# A minibinder along the edge of a transposase strand

The target was a transposase from Pseudomonadota, possibly a single domain of it.

Target sequence: MIGIGPGTRVMVATRPVDFRKGPDALAALVSADYGGDAFSGVIYVFRAKRADRIKLIWWDGTGLCLMAKRLEQGGFKWPSIQDGVMRLSAAQLGALLEGLDWRRVHGGRRPQAPQIAG

Starting design, 93 residues: GPTYKIAKKGEKSPLSKDSTVIFKFIGKNIYIQFDTDEKRDIMFEVMKEVGVDVEIVELNGNKVLKANSKEFLEKGRSSEYSDMQELLKMEYQ

The binder's first strand lay alongside the target's, with Val21, Phe23 and Phe25 forming backbone hydrogen bonds to target Ala68, Leu66 and Leu64. Binder Lys24 formed a salt bridge with target Asp60, while the third helix reached target Arg20, Pro23 and Lys55. All structures and binding changes described here were computed, and none was confirmed by measurement.

## The approach to the strand and the third helix

Predicted binding improved greatly with the first candidate, which had methionine in place of Ile6, alanine in place of Lys17 and aspartate in place of Lys70. Only Lys17 had made steady contact, against target Glu72, which alanine scarcely reached. The binder shifted, gaining a backbone hydrogen bond from Ser19 to target Arg70 and packing from Thr20 to target Lys69. That fuller strand pairing may explain the gain, though no single substitution could be credited. All three were carried forward.

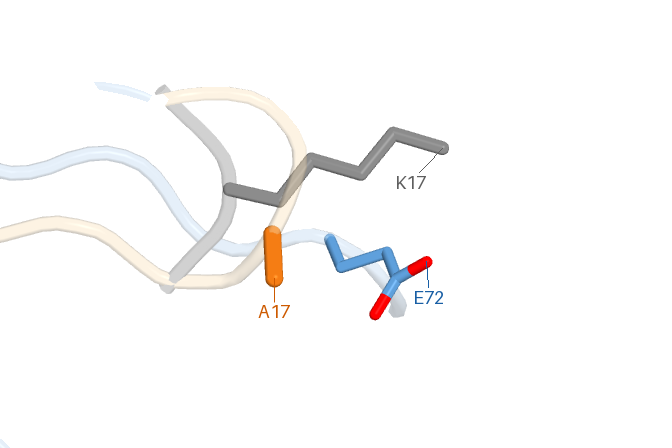
Alanine in place of Lys17 near target Glu72, with the old side chain gray, the new one orange and target residues blue. In every panel, a dashed line is a polar contact in that particular model; only those that persist from model to model count as bonds in the text.

Introduced together, tryptophan in place of Asp35 and arginine in place of Glu91 compromised the predicted affinity. Tryptophan made no steady contact. Arginine kept glutamate's packing on target Pro23 and backbone hydrogen bond to target Lys55, but neighboring binder residues 89, 92 and 93 lost contacts, suggesting a disturbed helix end.

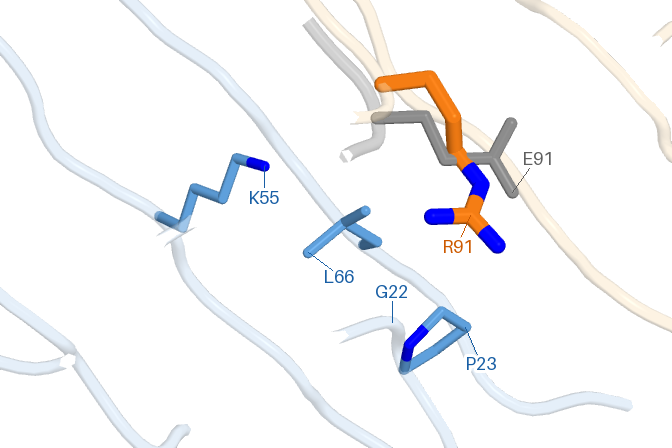
Arginine in place of Glu91, with target Gly22, Pro23, Lys55 and Leu66.

Relative to the best design so far, isoleucine in place of Thr20, glutamate in place of Ser82 and leucine in place of Met90 greatly weakened the modelled association. Isoleucine kept threonine's contacts and position 82 stayed clear of the target, but leucine lost methionine's packing on target Ala68 and Arg70. The binder moved, and its Ser19 lost the bond to Arg70.

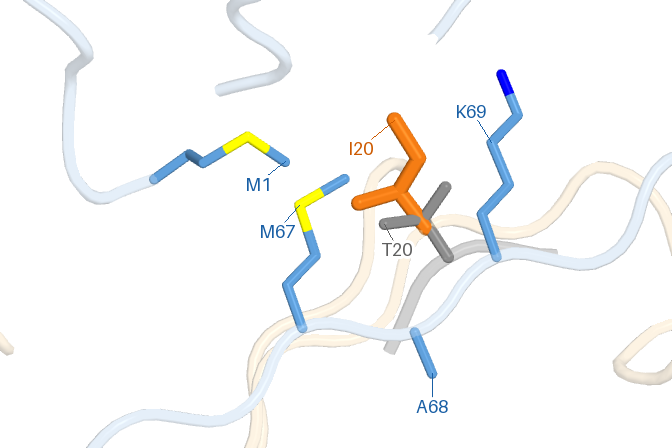
Isoleucine in place of Thr20, with target Met1, Met67, Ala68 and Lys69.

## The paired strand and the binder's tail

The next candidate carried threonine in place of Val21 and isoleucine in place of Gln93. Predicted binding suffered badly. Both positions kept their backbone bonds, to target Ala68 and Phe19 respectively, but binder Lys89 and Met90 lost contacts with target Arg70 and Ala68. A polar group at position 21 may have unsettled packing between strand and helix.

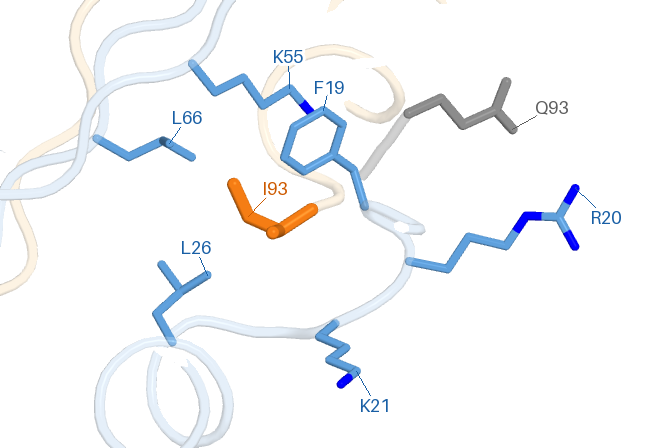
Isoleucine in place of Gln93, with the old binder laid onto the new pose, near target Phe19, Arg20 and Lys55.

For glycine in place of Ser19, methionine in place of Phe23 and asparagine in place of Gln93, computed binding was far lower. The backbone bonds survived, and asparagine added packing on target Arg20. Methionine, however, lost the aromatic ring's contact with target Leu66, and flexible glycine may have loosened the strand.

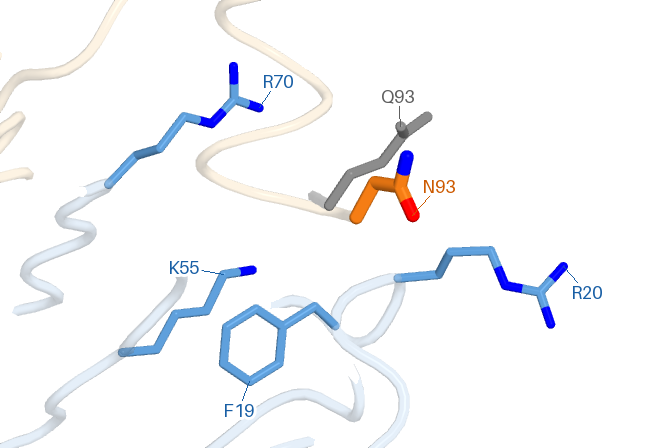
Asparagine in place of Gln93, with target Phe19, Arg20, Lys55 and Arg70.

Predicted binding held with methionine in place of Phe25 and phenylalanine in place of Tyr92. Both stopped packing against target Pro23, while keeping the backbone bond to target Leu64 and the contact with target Gly22, respectively. Those Pro23 contacts seemed dispensable here, and neither substitution was retained.

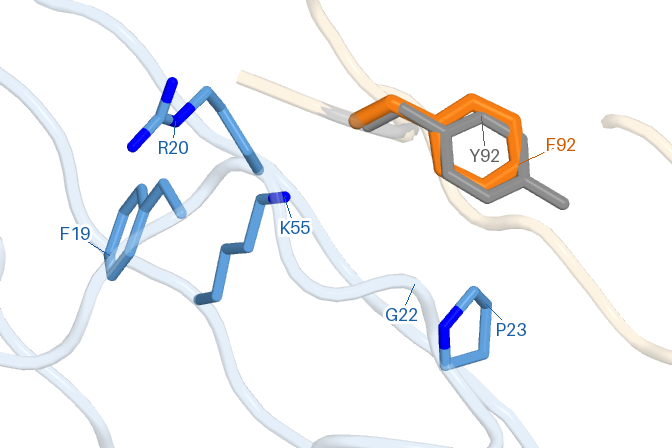
Phenylalanine in place of Tyr92, with target Gly22, Pro23 and their neighbors.

## Around the target's Asp60 loop

Glutamate in place of Lys24, together with aspartate in place of Glu91, gave a severely compromised predicted affinity. The salt bridge to target Asp60 became a meeting of two negative charges, presumably repulsive. The shorter aspartate lost the contacts with target Pro23 and Lys55, and the binder shifted.

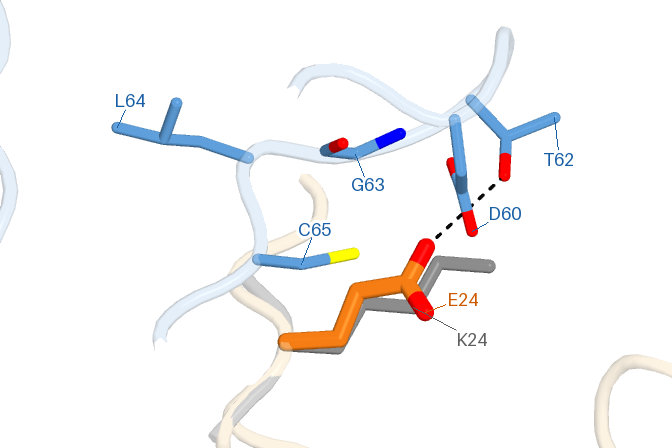
Glutamate in place of Lys24, with target Asp60, Thr62, Gly63 and Cys65.

Against the best design so far, methionine in place of Lys24, tyrosine in place of Phe25 and leucine in place of Asp35 weakened the modelled association. Methionine still touched target Cys65 but could not reproduce lysine's polar bonds to target Asp60 and Thr62, a plausible cost. Tyrosine added packing on target Leu64, and leucine made no steady contact.

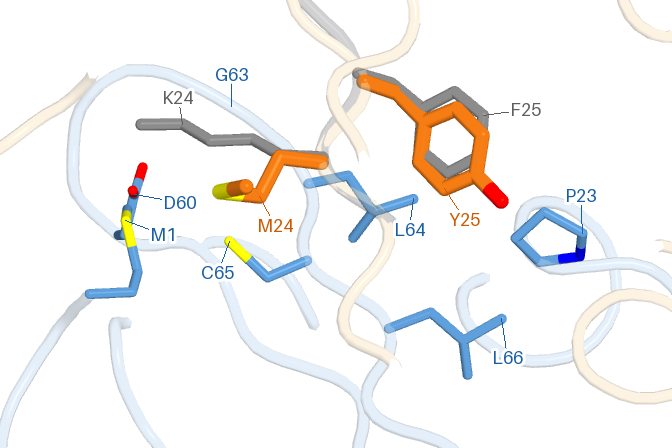
Methionine in place of Lys24 and tyrosine in place of Phe25, with target Pro23, Asp60, Leu64 and Cys65.

## The strand's ends and the helix near target Arg70

Another candidate combined methionine in place of Gly1, isoleucine in place of Thr20 and leucine in place of Met90. It hurt predicted binding considerably. Position 1 stayed off the target, isoleucine preserved threonine's packing, and leucine reached target Ala68 but not Arg70. Binder Ser19 and Lys89 also lost their bonds to Arg70, with Asp18 pairing there instead, so the strand's entry had apparently rearranged.

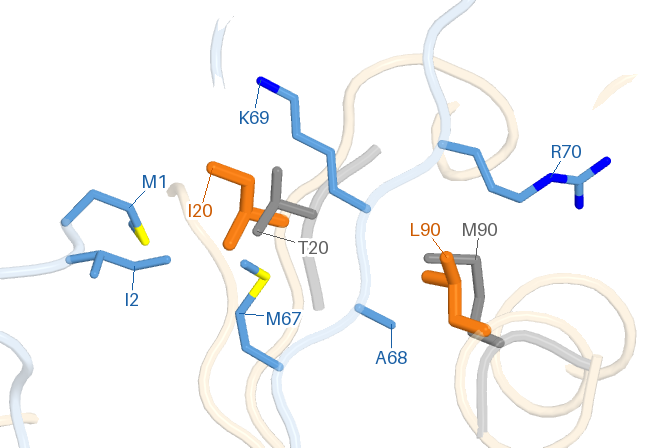
Isoleucine in place of Thr20 and leucine in place of Met90, with target Met67, Ala68, Lys69 and Arg70.

For aspartate in place of Ser19, leucine in place of Phe25 and serine in place of Asp35, expected binding was much lower. Positions 25 and 35 kept their contacts. Aspartate lost the backbone bond to target Arg70, and binder Thr20 left target Lys69. Aspartate is a poor strand former, which may have outweighed any attraction to those basic residues.

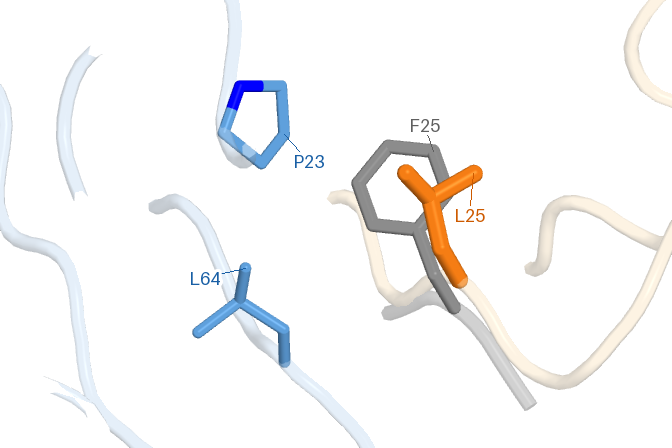
Leucine in place of Phe25, with target Pro23 and Leu64.

Predicted binding worsened sharply with isoleucine in place of Thr20 and aspartate in place of Lys89. Aspartate lost the backbone hydrogen bond to target Arg70, while isoleucine again packed on target Met1, Met67 and Lys69. Every candidate with Ile20 had fared poorly, but it was never tested alone, and its own contacts offered no explanation.

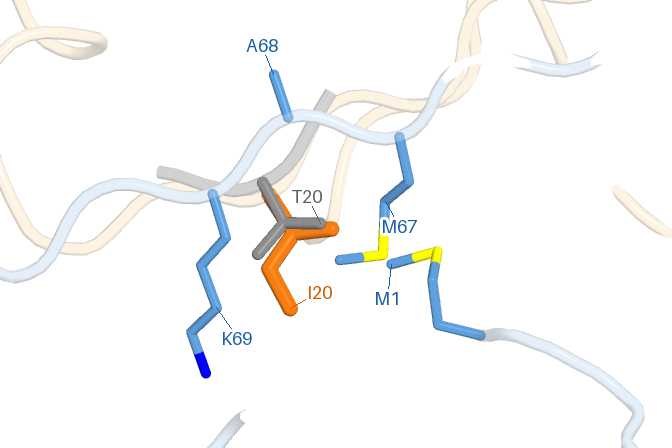
Isoleucine in place of Thr20, with target Met1, Met67, Ala68 and Lys69.

## Contacts near target Thr62 and Pro23

Introduced together, threonine in place of Ile26, valine in place of Gln33 and leucine in place of Tyr92 compromised the computed affinity. Threonine gained a hydrogen bond to the backbone of target Thr62, and valine exchanged target Met1 for Ile116. Leucine lost the ring's packing on target Gly22 and Pro23, perhaps the greater cost.

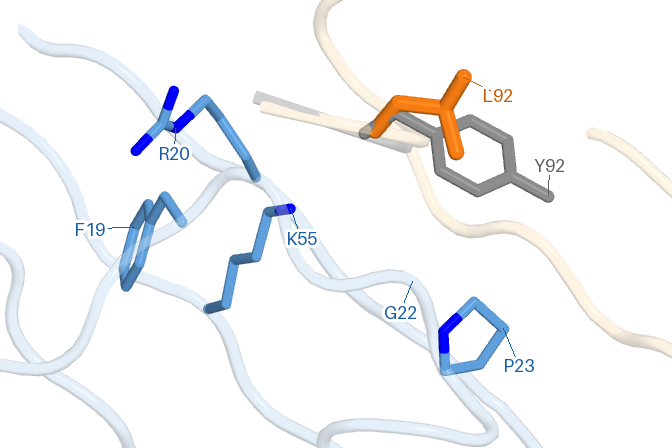
Leucine in place of Tyr92, with target Gly22, Pro23 and their neighbors.

Relative to the best design so far, valine in place of Ile22, glutamate in place of Lys24 and arginine in place of Tyr92 greatly weakened the predicted association. The complex could not be modelled reliably, so the new contacts were unknown. Repulsion between binder Glu24 and target Asp60 was again a possible cause.

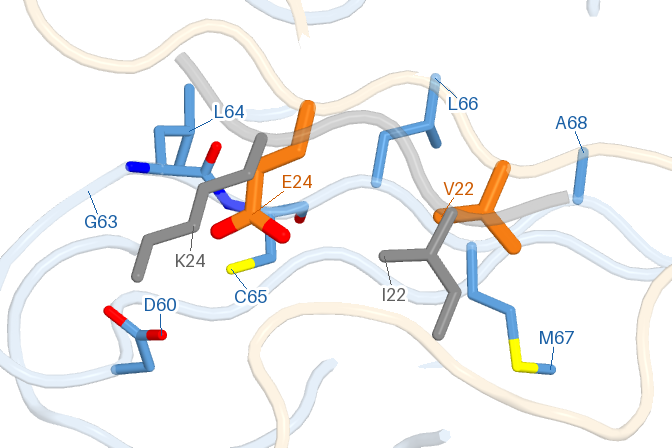
Glutamate in place of Lys24 and valine in place of Ile22, laid onto the earlier design's pose, near target Asp60, Cys65 and Met67.

The next candidate had asparagine in place of Lys24 and isoleucine in place of Glu91. The pair helped predicted binding. Asparagine replaced the salt bridge to target Asp60 with a hydrogen bond and still packed on target Cys65. Isoleucine kept the contacts with target Pro23 and Lys55 and added Leu66, suggesting that this nonpolar patch suited a hydrocarbon side chain. Their contributions were not separated, and both were carried forward.

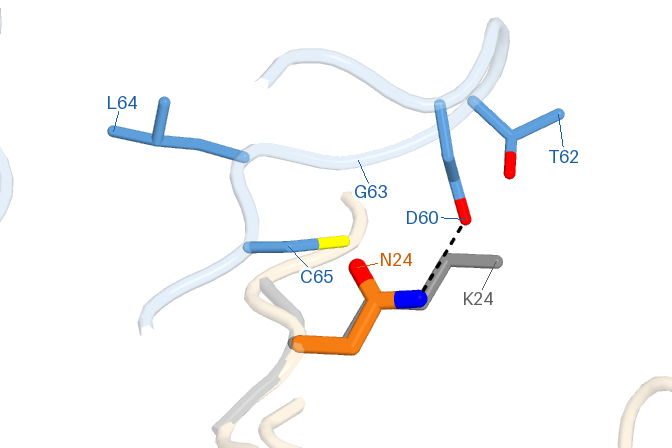
Asparagine in place of Lys24, with target Asp60, Thr62 and Cys65.

For alanine in place of Lys89 and phenylalanine in place of Tyr92, modelled binding was steady. Alanine made a backbone hydrogen bond to target Arg70, which lysine had only grazed in this design, and phenylalanine still lay against target Gly22. Neither lysine's charge nor tyrosine's hydroxyl appeared essential, but the pair was not adopted.

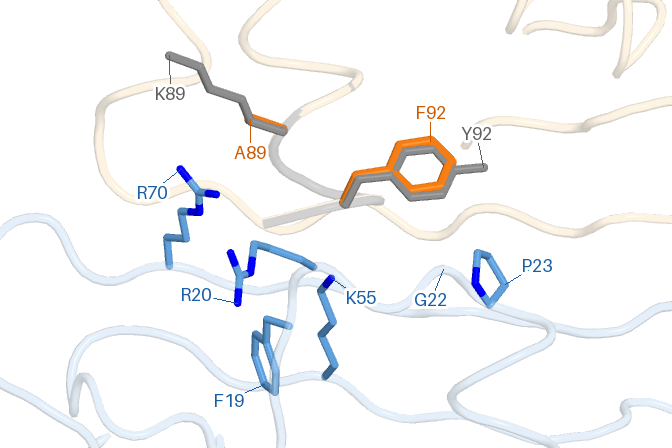
Alanine in place of Lys89 and phenylalanine in place of Tyr92, with target Gly22, Pro23 and Arg70.

Predicted binding worsened greatly with tryptophan in place of Asn24, lysine in place of Phe25 and phenylalanine in place of Tyr92. Tryptophan lost the hydrogen bond to target Asp60, and lysine lost both the backbone pairing with target Leu64 and the packing on Pro23. Phe92 left target Gly22, and binder Ile91 left Pro23 and Leu66. Since Phe92 had been tolerated twice, the strand substitutions were the likelier cause.

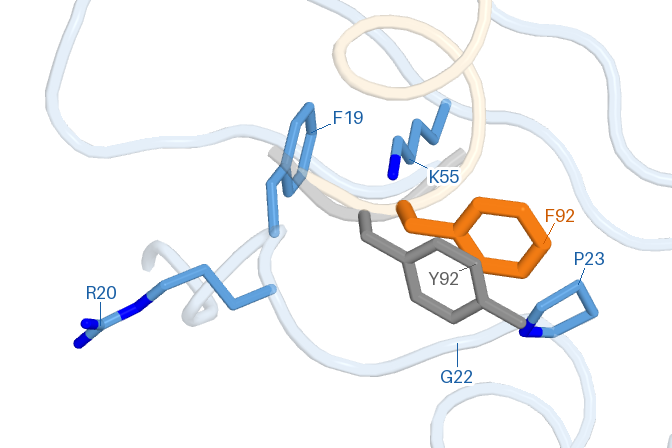
Phenylalanine in place of Tyr92, with target Phe19, Arg20, Gly22 and Lys55.

## The interface as a whole

The best design overall carried Met6, Ala17, Asn24, Asp70 and Ile91. Its interface was modelled with confidence, and it was predicted to bind far better than the start.

Final sequence: GPTYKMAKKGEKSPLSADSTVIFNFIGKNIYIQFDTDEKRDIMFEVMKEVGVDVEIVELNGNKVLKANSDEFLEKGRSSEYSDMQELLKMIYQ

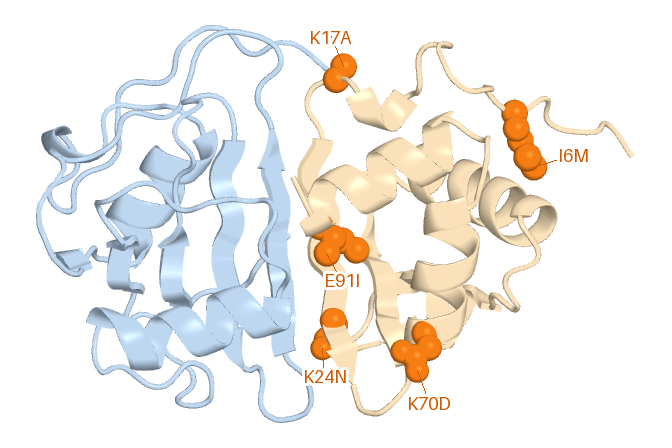
The final complex, with the target pale blue, the binder pale orange and side chains that differ from the start as orange spheres.

The predictions favored continuous backbone pairing of binder positions 19, 21, 23 and 25 with target Arg70, Ala68, Leu66 and Leu64. The preferred strand had Ser19 and Thr20 at its entry, hydrophobic Val21 and Ile22, and aromatic Phe23 against target Leu66. Position 25 accepted phenylalanine or methionine, while position 24 did best with a hydrogen-bond donor for target Asp60, either asparagine or lysine. At the helix end, they favored Met90 against target Ala68, hydrophobic Ile91 against Pro23 and Leu66, and an aromatic ring at 92 against Gly22.

They argued against an acid or a large nonpolar group at 24, lysine at 25, glycine or aspartate at 19, isoleucine at 20, leucine at 90, and arginine or aspartate at 91. Because substitutions always came in groups, each preference remains an inference.